Engineer: The site on this Lachnospiraceae GNAT family acetyltransferase mixes exposed carboxylates with aromatic and aliphatic side chains, so a nanobody has to satisfy charges while covering greasy surface. The target sequence is MITDHNLPLNYIKKENLTGSYQGMRFMFTKEEEGLLVYIWPEPYCFEKTEDAKKTAKLFDFSEEGKLAAIDWMNEQYQARKSEWQSAVDY

The starting nanobody, numbered sequentially rather than by an antibody scheme, is QVQLQESGGGLVQAGGSLRLSCAASGTTFPPFAMGWYRQAPGKEREFVATILLNGSTRYADSVKGRFTISRDNAKNTVYLQMNSLKPEDTAVYYCAVRLSPTSESYYWGQGTQVTVSS

Analyst: Every structure and change in binding here comes from computational modelling, not measurement. At the start, the binder's CDR1 and CDR2 lie against the target's Y38 and its A56 to L58 strand. CDR3 reaches E31, Y38, F46 and D51, while framework residues meet E32, E33 and D60.

Engineer: What does R98K/S100P do in the binder's CDR3?

Analyst: Predicted binding is sharply reduced. R98 originally forms a salt bridge with the target's E31, and S100 grazes D51. The mutant has no reliable placement, so I cannot separate lysine's shorter reach from proline's constraint on the loop.

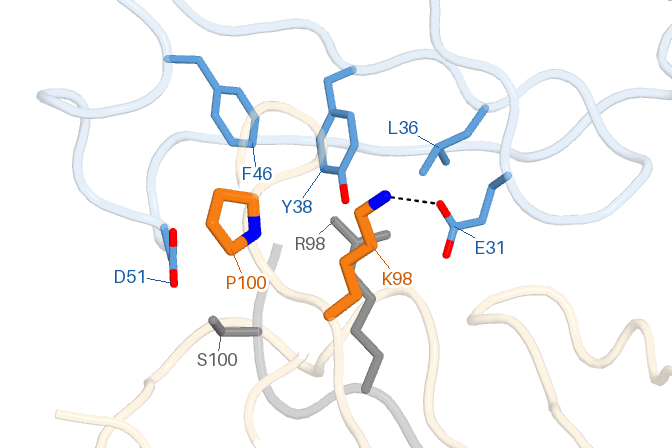
R98K/S100P near the target's E31, Y38 and D51, with old side chains gray, new ones orange and target residues blue. Here and below, any dashes link polar atoms that lie close in one sampled model; the text follows the consensus of the predictions, so the two can differ.

Engineer: And F32M, in CDR1?

Analyst: It is a far poorer predicted binder. F32 rests against the target's Y38 and A56, and with methionine no dependable pose emerges. A flexible chain probably cannot replace the flat ring there.

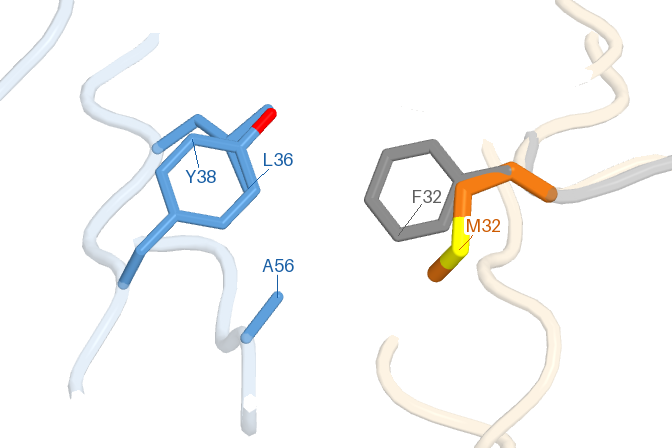
F32M laid onto the earlier design's pose, beside the target's L36, Y38 and A56.

Engineer: What about T57P/R58K in CDR2, together with Y106R in CDR3?

Analyst: The modelled interface deteriorates badly. K58 gains a salt bridge to the target's D60, and R106 swaps tyrosine's hydrogen bond to E31 for salt bridges with E32 and E33. However, the binder's T50, S56 and residue 57 lose their contacts with L58, including a hydrogen bond to its backbone. New charge pairs may not make up for a loosened strand.

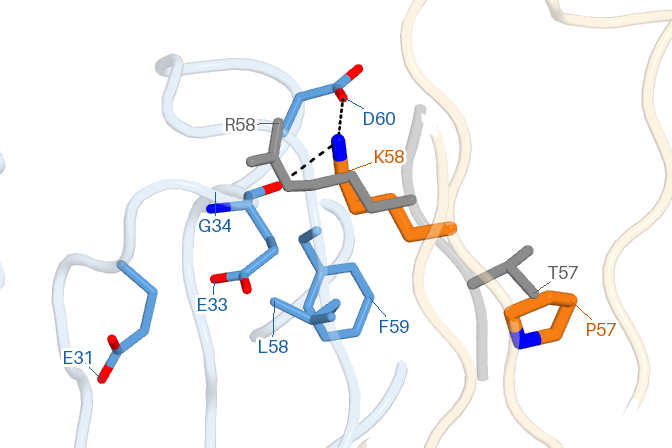
R58K and T57P with the target's E33, G34, L58 and D60.

Engineer: How does R58N/Y106K compare with the start?

Analyst: The modelled interface improves, making this the best design so far. Where R58 lay across the target's E33, G34 and L58, the compact N58 hydrogen-bonds to the G34 backbone and still touches L58. K106 trades the bond to E31 for a salt bridge with E32, which also gains a hydrogen bond from the binder's Y37. Both mutations suit this acidic loop, and either could be responsible.

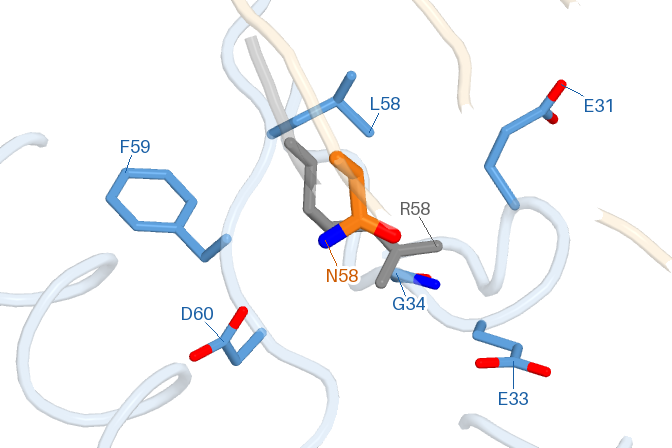
R58N with the target's E33, G34 and L58.

Engineer: Building on that, what happens with R98N/P101M/T102I in CDR3?

Analyst: Computed binding goes down. M101 keeps proline's contacts with the target's Y38, D51 and K54, adding a backbone hydrogen bond to D51, and I102 meets F46 as threonine did. But N98 loses the E31 salt bridge, and K106 lets go of E32. Those lost pairs are the likeliest cause.

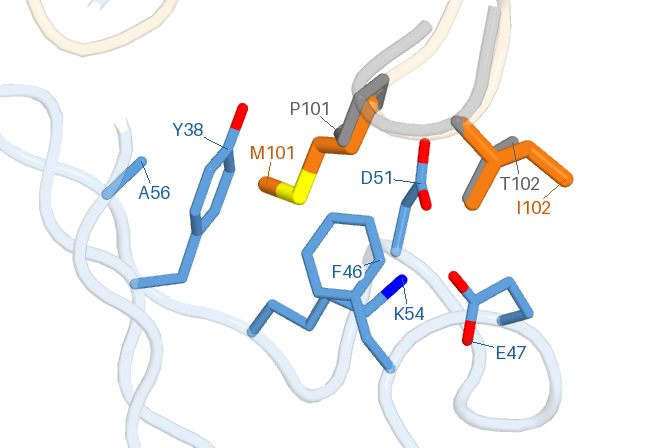
P101M and T102I with the target's Y38, F46, D51 and K54.

Engineer: And T50S/S56D/Y59F, around CDR2?

Analyst: Predicted binding is essentially unchanged. D56 preserves serine's hydrogen bond to the target's L58 backbone, S50 gives up a marginal touch on L58, and F59 skims E33 as tyrosine did. Elsewhere, gains at L36 and E31 may offset losses at A56, G34 and E33. The mutations are not kept.

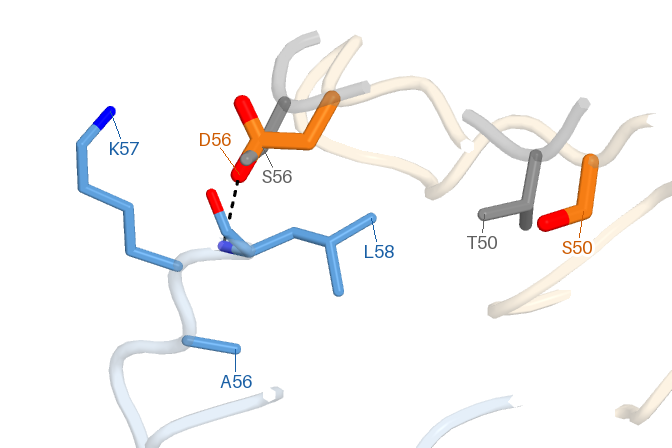
S56D and T50S beside the target's A56, K57 and L58.

Engineer: What does L53D do, also in CDR2?

Analyst: It is predicted to boost binding, and joins R58N/Y106K in the best design so far. Neither leucine nor aspartate makes lasting contact with the target, so the contacts do not explain the gain. An effect on the loop's shape or overall charge is only a guess.

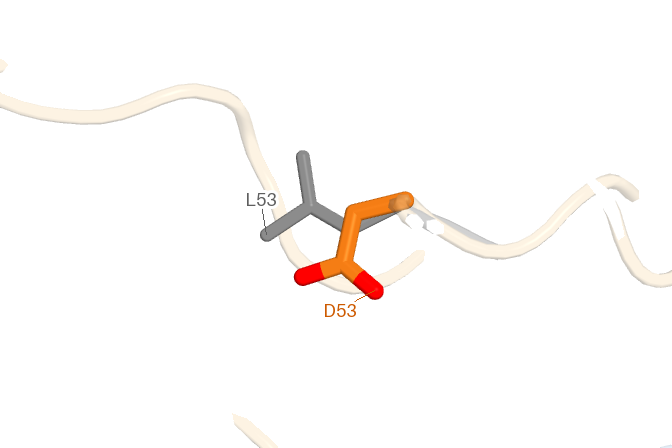
L53D, with no target residue close enough to be drawn.

Engineer: What about N58Y in CDR2 with P101V in CDR3?

Analyst: Computed binding goes down steeply. Y58 spreads over the target's E33, G34, L58, F59 and D60, bonding to the backbone of E33 instead of G34, while the binder's D61 loses its own bond to E33. V101 adds F46 and K54 to proline's contacts. Broader contact need not mean better fit, though the cost could lie with either the bulky ring or the lost proline rigidity.

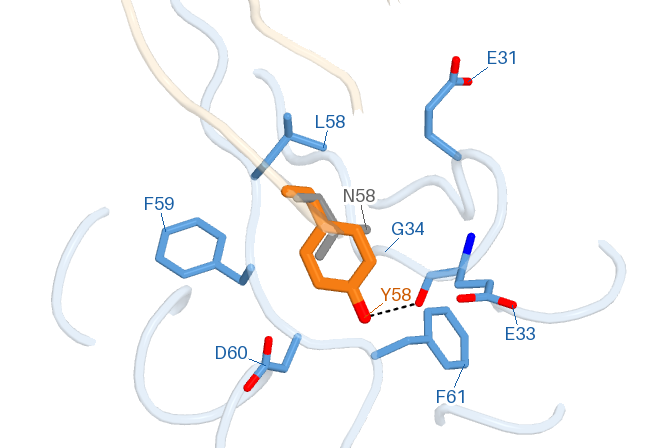
N58Y with the target's E33, G34, L58, F59 and D60.

Engineer: How does R98S fare by itself?

Analyst: It is a poorer predicted binder. In the best design so far, R98 pairs with the target's E31 and hydrogen-bonds to Y38. Serine reaches neither, and K106 again loses E32. This suggests the arginine also helps position CDR3 against the acidic loop.

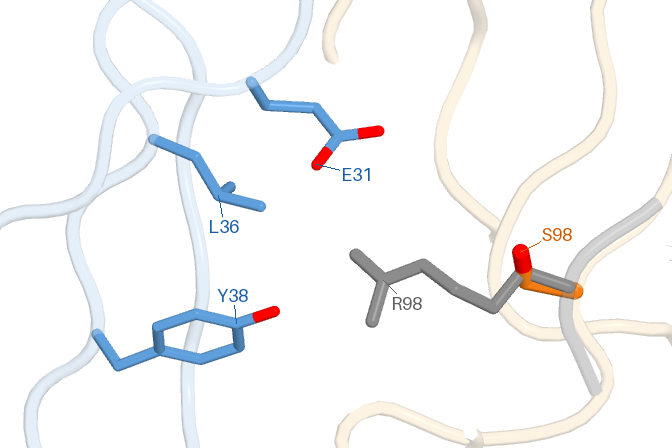
R98S with the target's E31, L36 and Y38.

Engineer: And S105R, further along CDR3?

Analyst: Computed binding stays about level, so the mutation is not kept. Neither side chain engages the target, and R98's bond to Y38 disappears without evident cost. A positive charge with no partner seems to add little, even near an acidic site.

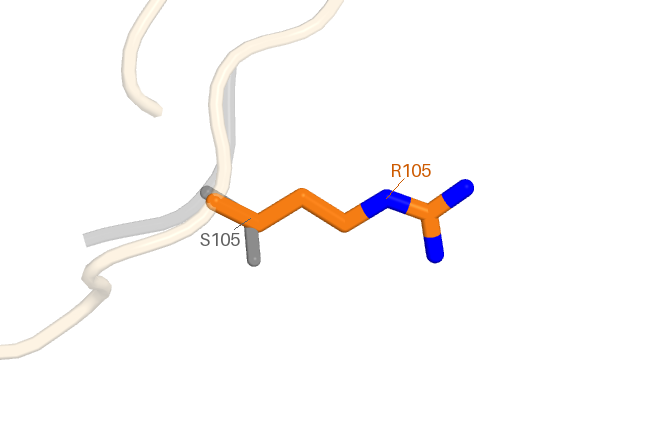
S105R, with no target residue near enough to be shown.

Engineer: What happens with L52P in CDR2?

Analyst: Predicted binding is greatly reduced. L52 covers the target's A56 and L58, whereas the proline mutant cannot be placed with any certainty. Proline probably removes that hydrophobic cover and may distort the loop as well.

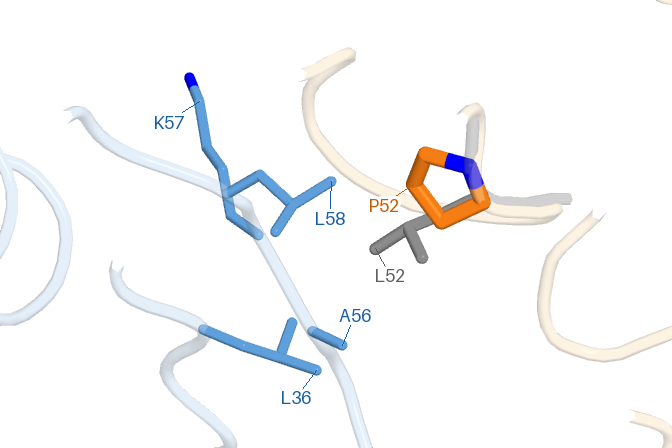
L52P laid onto the earlier design's pose, beside the target's A56, K57 and L58.

Engineer: What about R98Y?

Analyst: The modelled interface deteriorates severely, leaving no trustworthy pose to inspect. Tyrosine is large and can donate a hydrogen bond, but it cannot reproduce arginine's salt bridge to the target's E31. Size alone seems insufficient here.

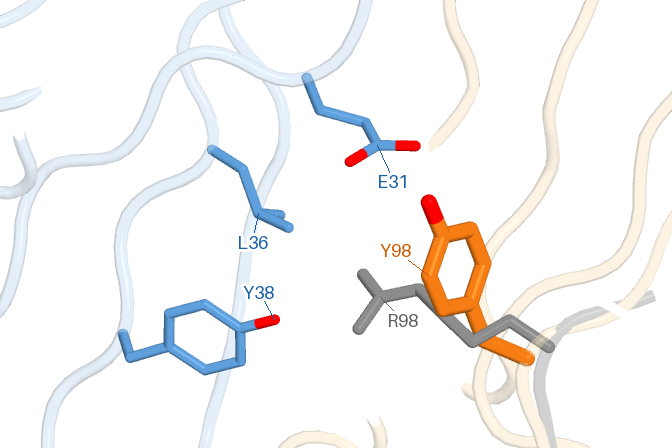
R98Y with the target's E31, L36 and Y38.

Engineer: And S56D/T57S in CDR2, combined with R98G?

Analyst: That is predicted to diminish binding heavily. D56 keeps the bond to the target's L58 backbone and adds a salt bridge to K57, while S57 brushes L58 as threonine did. But G98 abandons E31 and Y38, the binder's L52 leaves A56, and its K64 loses D60. Given the other mutants at 98, I suspect the glycine most.

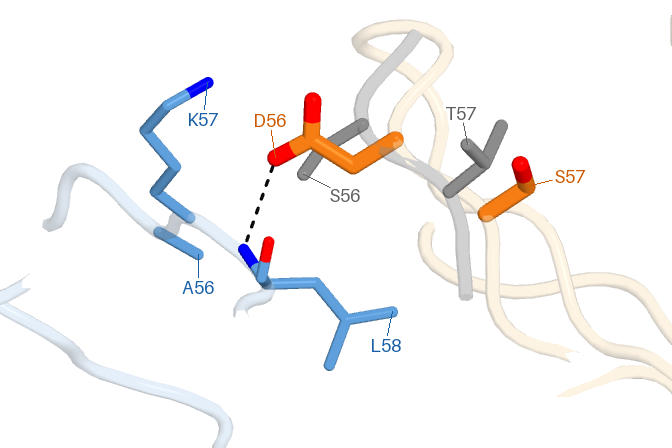
S56D and T57S beside the target's A56, K57 and L58.

Engineer: What does T57P do alone?

Analyst: Predicted binding is about the same, and threonine stays. Either residue only glances off the target's L58, although the binder's L52 gains contact with K57. Proline is tolerated in this background, hinting that it was not the sole problem in T57P/R58K/Y106R.

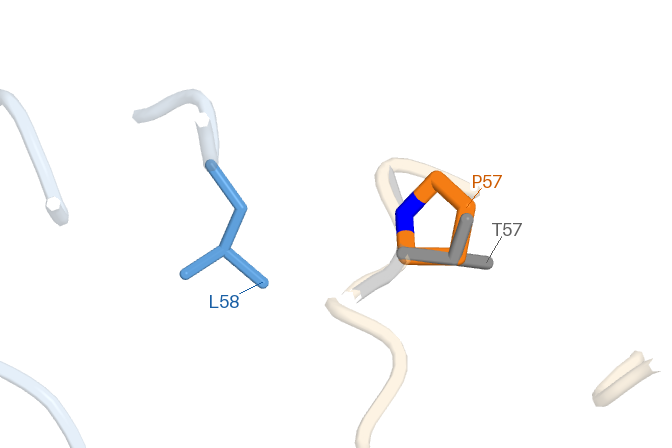
T57P beside the target's L58.

Engineer: How about A33M/N58H/K106R, across all three CDRs?

Analyst: The modelled interface is no better or worse, so these are not carried forward. M33 reaches the target's E31, which alanine did not. H58 exchanges the G34 hydrogen bond for bonds to D60 and the E33 backbone, and R106 pairs with E31 as well as E32. The added contacts bring no net predicted gain.

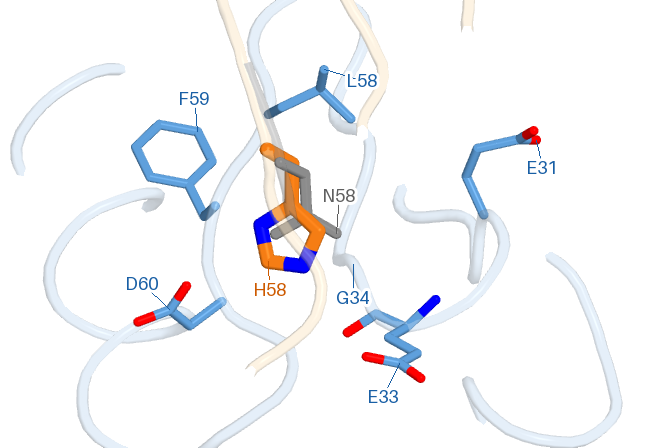
N58H with the target's E33, G34, L58 and D60.

Engineer: And A33M with T102N/S103N in CDR3?

Analyst: Computed binding goes up, and all three mutations enter the best design so far. N102 trades threonine's contact with the target's F46 for hydrogen bonds to D51 and K54, a natural match for an amide that both donates and accepts. M33 again lies against E31, K106 now pairs with E31 too, and residue 103 remains clear of the target. The new hydrogen bonds plausibly help, but no mutation is isolated.

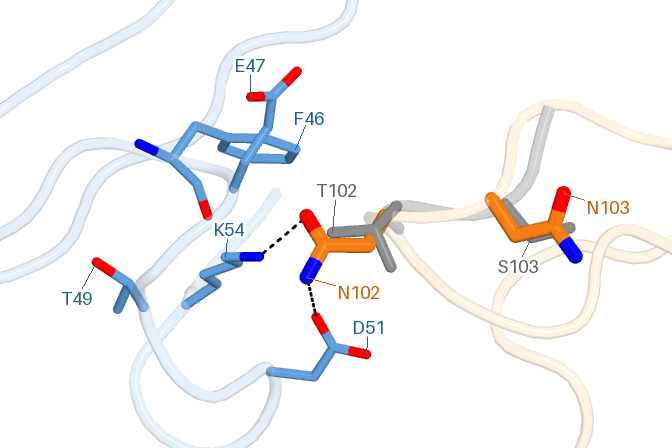
T102N and S103N with the target's F46, D51 and K54.

Engineer: Which design comes out best overall?

Analyst: That one, A33M/L53D/R58N/T102N/S103N/Y106K. It is a far better predicted binder than the start, with a confidently modelled interface. Its sequence is QVQLQESGGGLVQAGGSLRLSCAASGTTFPPFMMGWYRQAPGKEREFVATILDNGSTNYADSVKGRFTISRDNAKNTVYLQMNSLKPEDTAVYYCAVRLSPNNESKYWGQGTQVTVSS

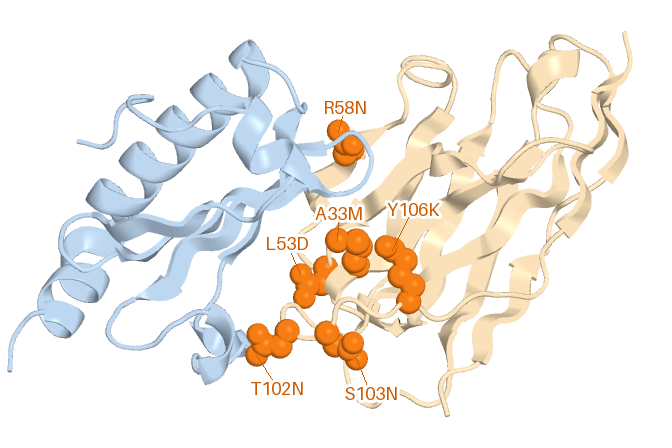
The whole final complex, with the target pale blue, the binder pale orange and side chains that differ from the start as orange spheres.

Engineer: So what does this target want from a binder?

Analyst: The predictions favor a hydrophobic center with well-placed polar partners around it. The clearest needs are the binder's aromatic F32 against the target's Y38 and A56, its aliphatic L52 over the A56 to L58 strand, and an arginine at 98 for E31 and Y38. The binder's N54 and S56 hydrogen-bond to that strand's backbone, P101 rests on Y38, and framework residues Y37, F47 and K64 meet the acidic E32, E33 and D60.

The favored design also has small amides at 58 and 102, methionine at 33 and a positive charge at 106, though these are supported only in combination. Aspartate at 53 improves predicted binding without an evident contact. Avoid replacing R98, methionine at 32 and proline at 52, and be cautious with tyrosine at 58 or valine at 101. Extra contacts or charges do not by themselves raise predicted binding, especially when existing anchors are lost.